Our target is a phage ABA sandwich domain-containing protein from Bacteroidaceae, and we may be looking at just one domain of it.

Target sequence: MIVEQFVSFETARMLKEAGFDVPCFNQYTERGTIWHCDCPENFNKSQCVTSCPTQDLAARWLREVYNIDVMVDVYNRDYYVCNVYKNKHLMIIRNIVTSSFEKALEDGLREAIKLIKK

Our starting binder, two helices totalling 72 residues: GKSKTEIKMEEAEEELAKKKKAHQKAVKKFEDAEENGGDVKKYEKEADEAARKVLEVQAEIKKIAAQLRKEQ

Structure prediction before any mutation:
């Protein structure tokens, strides 16, 4: 069954700390449990919960707000790699050896958030 | 033993690691120049060149992987 993929709890917390404010239908509780809500909201306004975007929404926020592109590509066999660009310059090359596109993207998202400098 | 193609893959993976390290160093110099007012244009160009070399090795690895599949 094909379902939407949400960011991990760790990634969601990193997004919150980086100022992610796009309305989401889902949130992480303090225990890391995902709760679905009927109305989209910026749950990051609360101290107690964390917005839980899809990986696609997180990637789009990085692209539109910071000009950071997170790009997953096929590597050598059934593996994926994720490259991270800022302002179209290749900044991070992740050699993730995984058969999961979503795991490669997740790693890339975490590395991309680290490029948000003050 | 290893086939010729398997040896090529091992060599390409070693080259990839070297190019990724060089790219990381070039990116660090570029980032430092941006923060500290150094020669940003020079280090941007060097980081971009290092990135192209990584991408070339990745493309070669894709070709070698395809050849290995044909040999199976």
């Amino acid at each position: 069954m094909i379902v939407e993929q949400f960011v991990s709890f760790e990634t969601a917390r990193m997004l919150k700390e980086a100022g992610f404010d796009v309305p989401c239908f889902n949130q992480y509780t303090e225990r890391g449990t995902i709760w679905h809500c009927d109305c989209p909201e910026n749950f990051n306004k609360s101290q107690c919960v964390t917005s839980c975007p899809t990986q696609d929404l997180a990637a789009r926020w990085l692209r539109e707000v910071y000009n950071i592109d997170v790009m997953v590509d096929v590597y050598n066999r059934d593996y994926y790699v994720c490259n991270v660009y800022k302002n179209k310059h290749l900044m991070i090359i992740r050699n993730i050896v995984t058969s999961s596109f979503e795991k490669a993207l997740e790693d890339g998202l975490r590395e991309a958030i680290k490029l948000i400098k003050k | 033993g290893k086939s010729k193609t398997e040896i090529k893959m091992e060599e390409a993976e070693e080259e990839l690691a070297k190019k990724k390290k060089a790219h990381q160093k070039a990116v660090k110099k570029f980032e430092d120049a941006e923060e500290n007012g150094g020669d940003v244009k020079k280090y941007e160009k060097e980081a971009d060149e290092a990135a192209r070399k990584v991408l070339e090795v990745q493309a070669e690895i894709k070709k070698i992987a395809a050849q290995l599949r044909k040999e199976q």

The site centres on a target strand carrying H89, L90, M91 and I93, with D73 to N76 on one side and K117 on the other. Every structure and binding outcome here comes from a prediction model, and none has been measured. Each round is compared with the working design, the best so far.

## Round 1: position 44

We begin with E to Y at position 44, and the binder is predicted to bind worse. This second-helix glutamate hydrogen-bonds to target H89. With tyrosine the model cannot place the binder reliably, perhaps because the ring cannot reproduce that bond's geometry.

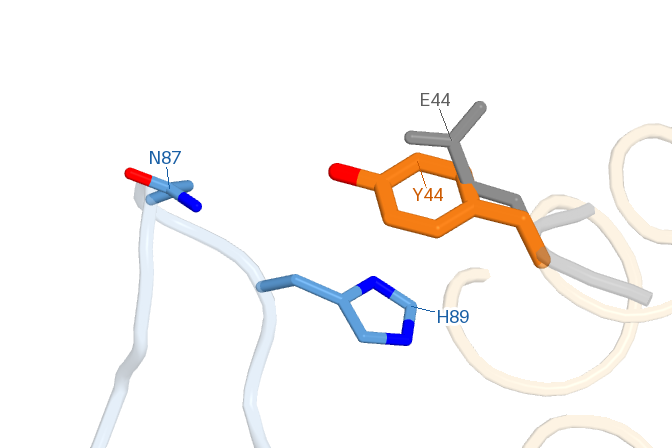
E to Y at binder position 44 near target N87 and H89, with the old side chain gray, the new one orange and target residues blue. Here and below, any dashes link polar atoms that lie close in one sampled model; the text follows the consensus of the predictions, so the two can differ.

## Round 2: position 61

I to Y at position 61 leaves predicted binding about the same. The isoleucine rests against target Y75 and N76. The tyrosine variant has no dependable placement, so contacts cannot explain the tie, and we keep isoleucine.

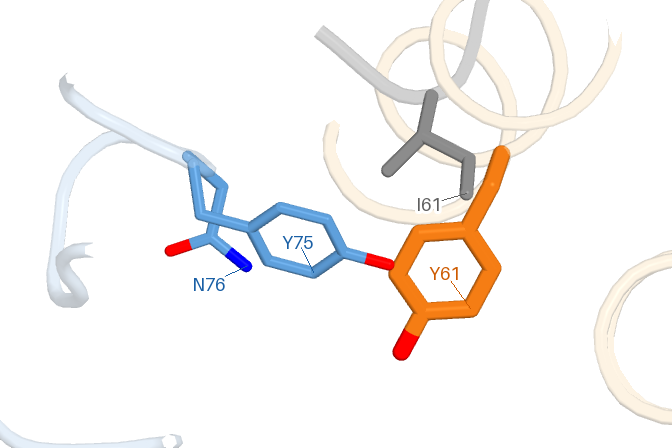
I to Y at position 61, beside target Y75 and N76.

## Round 3: position 62

With K to I at position 62, binding is less likely, by the model. The lysine makes a salt bridge with target D73 and a hydrogen bond to the backbone of V74. Isoleucine's side chain can do neither, which may be why the pose becomes uncertain.

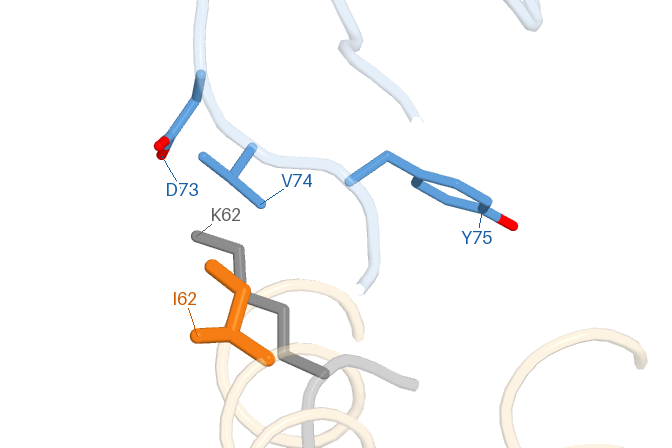
K to I at position 62, with target D73, V74 and Y75.

## Round 4: positions 27 and 31

On the first helix, V to Y at position 27 and E to V at position 31 give worse predicted binding. Both original residues touch target M91, and the glutamate also pairs with K117. No reliable pose emerges. Crowding or the lost charge could be responsible, but we cannot separate them.

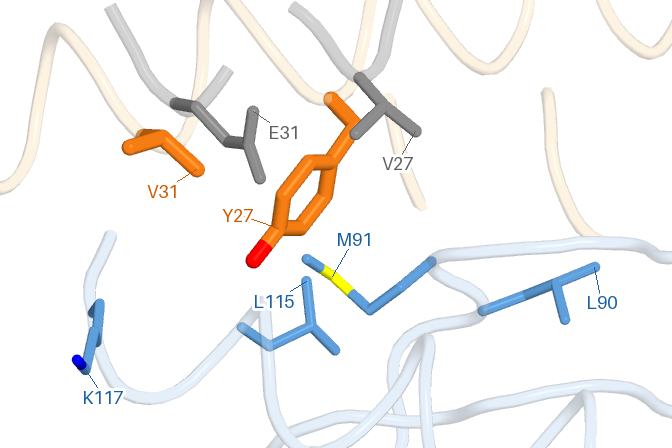
The substitutions at 27 and 31, with target L90, M91, L115 and K117.

## Round 5: positions 51 and 58

Next come A to G at position 51 and Q to F at position 58, and predicted binding hardly moves. Glycine gives up most of alanine's contact with target L90. Phenylalanine lies against target Y75 and V81, where glutamine only grazed the surface. A loss and a gain may cancel; neither substitution is kept.

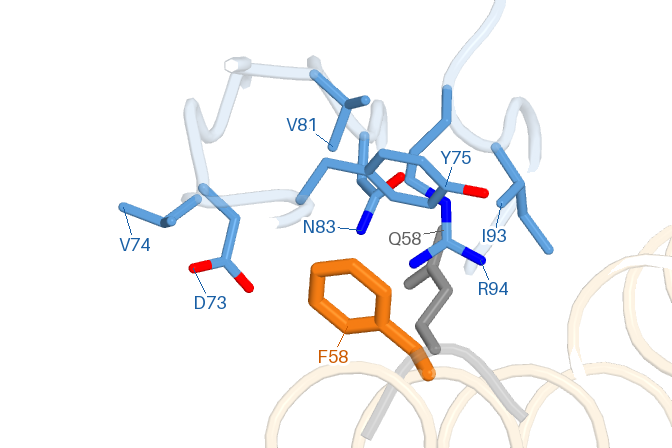
Q to F at position 58, among target residues including Y75, V81 and I93.

## Round 6: positions 55 and 68

L to K at position 55, with L to R at position 68, makes no real difference to the prediction. Position 55 trades nonpolar contact with target L90 for a hydrogen bond to Y85, and position 68 loses a faint touch on target R77. That looks like an even exchange, and both leucines stay.

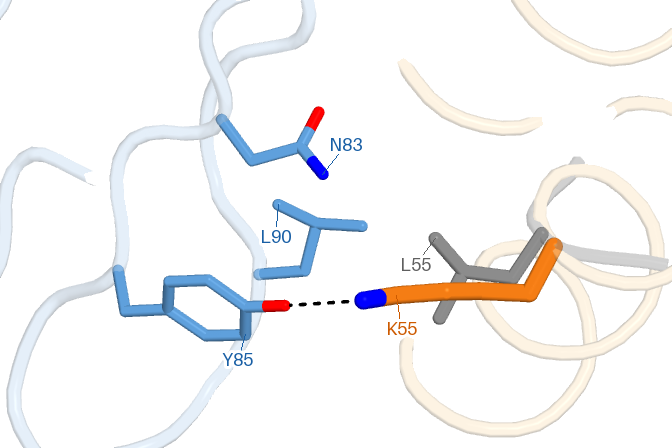
L to K at position 55, with target N83, Y85 and L90.

## Round 7: position 51

The model finds binding less likely after A to I at position 51. Alanine's methyl group sits against target L90, and with isoleucine the binder has no settled position. There is probably too little room for a branched side chain.

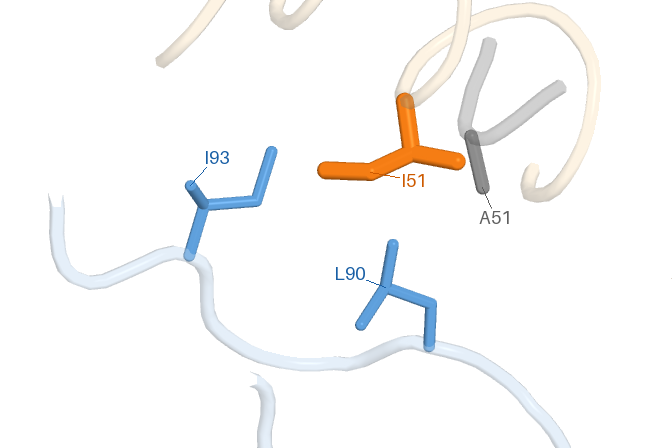
A to I at position 51, near target L90 and I93.

## Round 8: positions 30 and 62

Combine F to D at position 30 with K to R at position 62, and the binder is predicted to bind worse. The phenylalanine covers target H89 and M91, while the lysine holds D73 and V74. The variant's placement is uncertain. A charge beside methionine is a plausible culprit, though this pair alone cannot tell us.

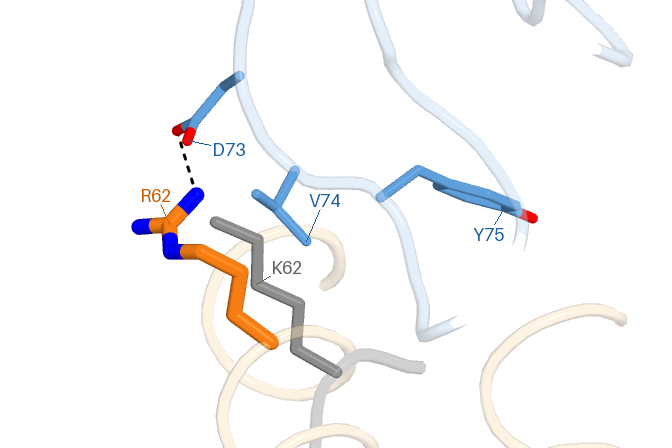
K to R at position 62, with target D73, V74 and Y75.

## Round 9: position 62

On its own, K to R at position 62 leaves the predicted outcome essentially unchanged. Arginine loses the salt bridge to target D73, but keeps the V74 backbone bond and leans on Y75. That points to the aspartate at 30 as the previous round's problem. We retain lysine.

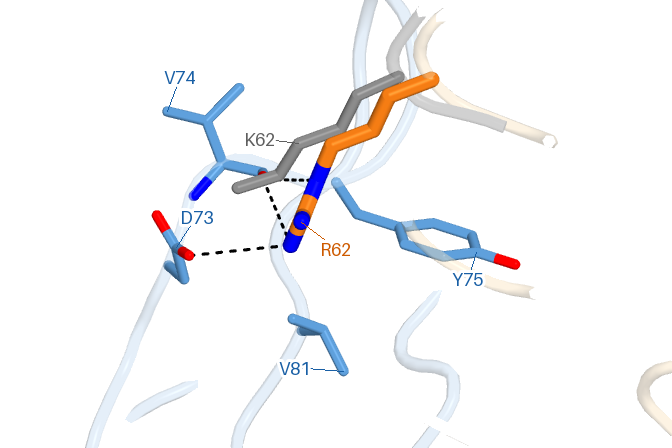
K to R at position 62, with target D73, V74, Y75 and V81.

## Round 10: position 58

With Q to Y at position 58, the binder is predicted to bind better. Glutamine only brushed target V81, N83 and I93, whereas tyrosine settles against Y75 and V81. The ring probably fills underused space, as phenylalanine did, this time with A51 intact. Y58 enters the working design.

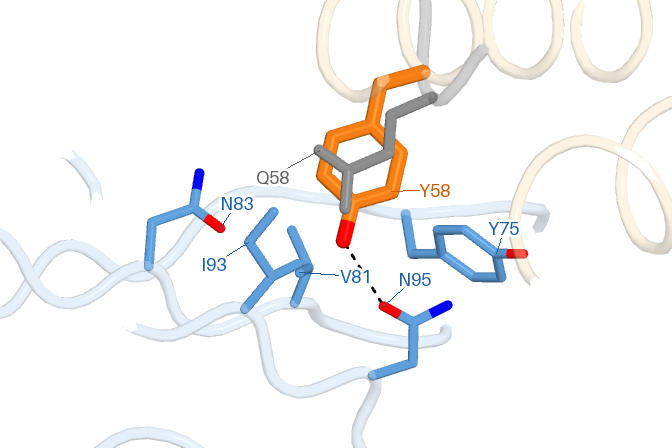
Q to Y at position 58, with target Y75, V81, N83, I93 and N95.

## Round 11: positions 31 and 35

E to L at position 31 and E to W at position 35 make the binder far more likely to bind, by the model. Leucine keeps the contact with target M91 and adds L115. In the working design E35 has no lasting contact, but tryptophan spreads across target L115, I116 and K117, and its backbone hydrogen-bonds to K117.

The pose shifts too. Binder E34 gains a salt bridge with target K86, binder K20 bonds to the backbone of target R94, and binder Y58 meets R94's surface. Meanwhile binder L16, K20 and H23 lose their packing against target Y75, I93 and L90, respectively. Covering more nonpolar surface probably drives the gain, and we carry both substitutions forward without crediting either alone.

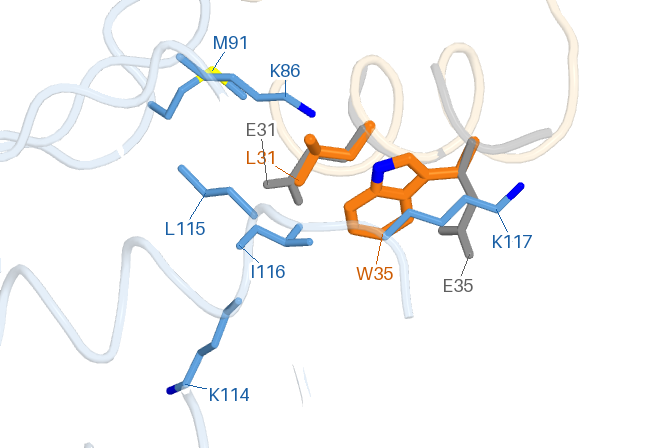
The substitutions at 31 and 35 near target M91, L115, I116 and K117, with the old binder laid onto the new pose.

## Round 12: positions 24 and 30

Q to K at position 24 plus F to L at position 30 improves predicted binding. Neither residue at 24 touches the target consistently. Leucine at 30 keeps target M91 but gives up H89. These contacts do not explain the gain, and both substitutions join the working design.

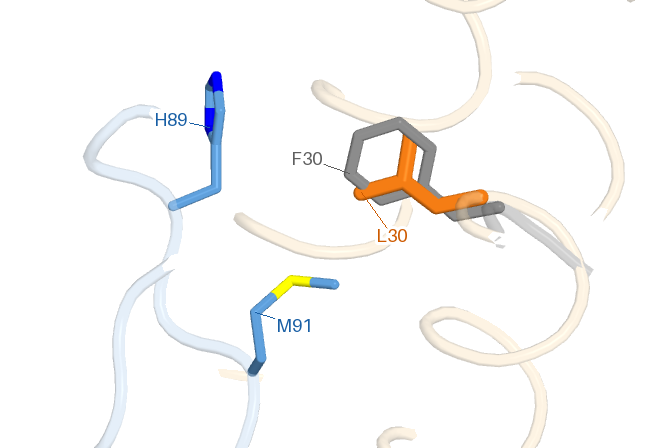
F to L at position 30, with target H89 and M91.

## Round 13: positions 30 and 48

L to F at position 30, together with D to S at position 48, is predicted to bind far worse. Phenylalanine still touches target M91. Serine keeps aspartate's hydrogen bond to target H89 but not its close packing. Elsewhere, binder L31 loses target M91, and binder W35 loses I116 and its K117 bond. Either substitution might be unseating the first helix.

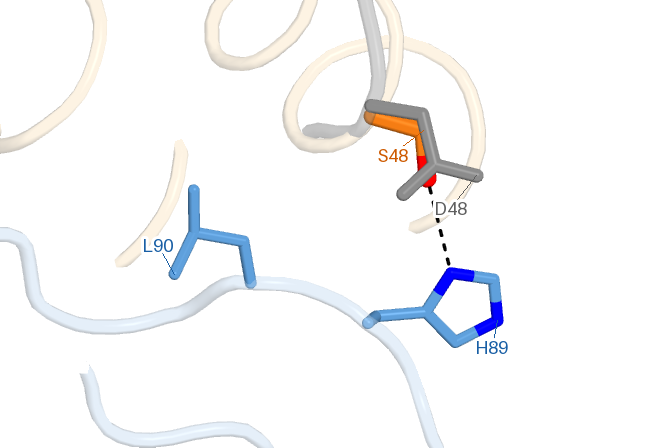
D to S at position 48, with target H89 and L90.

## Round 14: positions 23 and 58

After H to F at position 23 and Y to W at position 58, the model rates binding less likely. Phenylalanine touches target L90 through I93, and tryptophan adds Y75 to the R94 contact. But histidine's hydrogen bond to the target L90 backbone is gone. The extra contact may not repay that loss, though tryptophan could also be at fault.

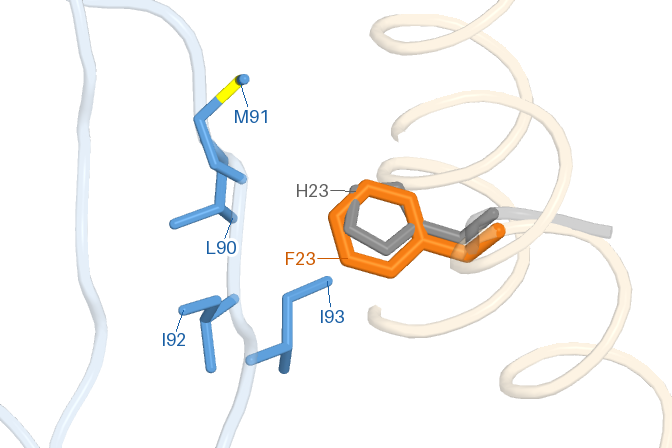
H to F at position 23, along target L90, M91, I92 and I93.

## Round 15: positions 23 and 31

Predicted binding falls sharply with H to D at position 23 and L to M at position 31. The original pair touches target L90, M91, I93 and L115; the variant has no trustworthy pose. Aspartate is the likelier suspect, since it puts a charge by nonpolar side chains and normally cannot donate a hydrogen bond.

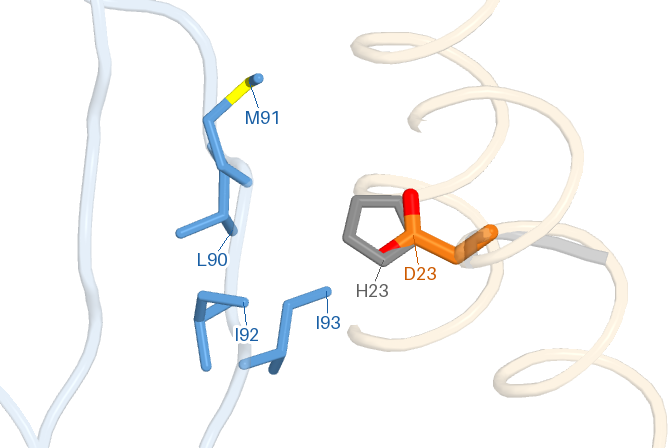
H to D at position 23 by target L90 to I93, with the variant laid onto the earlier design's pose.

## Round 16: positions 23 and 48

H to M at position 23 and D to Y at position 48 leave the binder much less likely to bind, by the model. The new residues touch target L90 and H89, respectively, but both hydrogen bonds disappear. Position 23 also loses target M91 and I93, and binder L31 loses target L115. Greasy contact seems a poor replacement for these polar anchors.

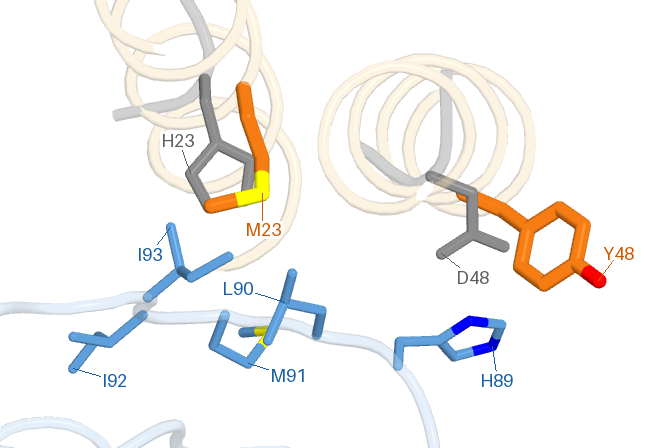
The substitutions at 23 and 48, along target H89 to I93.

## Round 17: position 44

With E to D at position 44, the binder is predicted to bind far worse. Glutamate bonds to target H89 and lies against it, while aspartate yields no clear pose. The charge is identical and the chain one carbon shorter, so reach appears to matter.

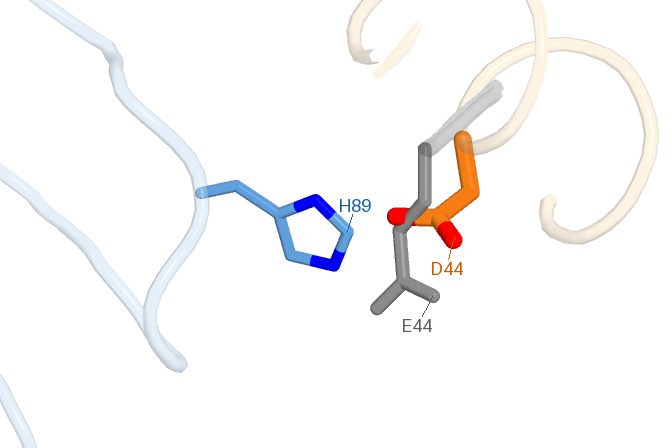
E to D at position 44, beside target H89.

## Round 18: positions 34 and 54

E to D at position 34 and V to A at position 54 bring a large drop in predicted binding. The salt bridge to target K86 survives, but alanine scarcely reaches target I93, which valine covered, and binder W35 loses target I116. Either shortened side chain could loosen the fit.

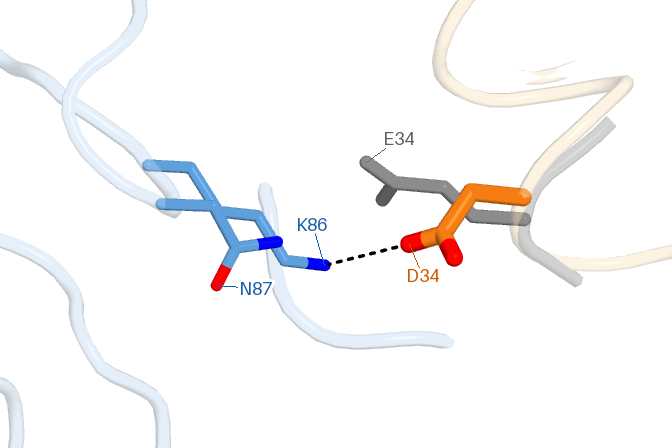
E to D at position 34, with target K86 and N87.

## What this target wants

The best design is the one from round 12, carrying K24, L30, L31, W35 and Y58. Its modelled interface is confident, and it is predicted to bind far better than the start.

Its sequence: GKSKTEIKMEEAEEELAKKKKAHKKAVKKLLDAEWNGGDVKKYEKEADEAARKVLEVYAEIKKIAAQLRKEQ

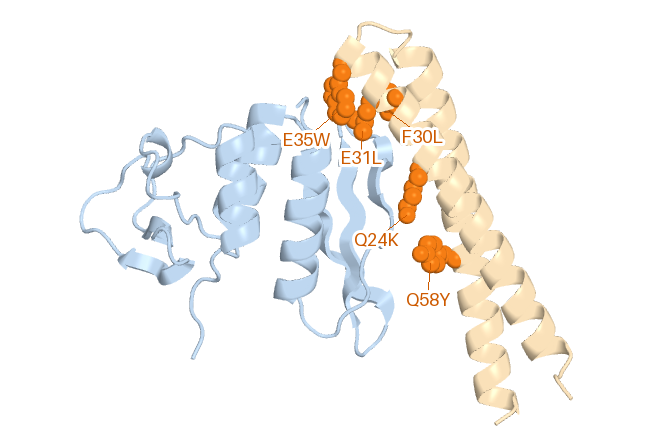
The final complex, target pale blue and binder pale orange, with side chains that differ from the start as orange spheres.

The predictions favor a nonpolar face on the first helix: binder V27, L30 and L31 around target M91, with L31 reaching L115 and W35 covering I116 and K117. On the second helix, they favor a small A51 beside target L90, V54 against I93, and tyrosine at 58 against R94. Binder L55 also meets target L90, but seems more flexible in what it accepts.

They also favor well-placed polar anchors: binder H23 bonding to the target L90 backbone, binder E44 and D48 holding target H89, and binder E34 pairing with target K86. Avoid shortening E44 or swapping it for a ring, adding bulk at 51, or stripping the hydrogen-bond donor from 62. On the weaker evidence of paired substitutions, also avoid aspartate at 30, replacing H23 or D48, and trimming E34 and V54.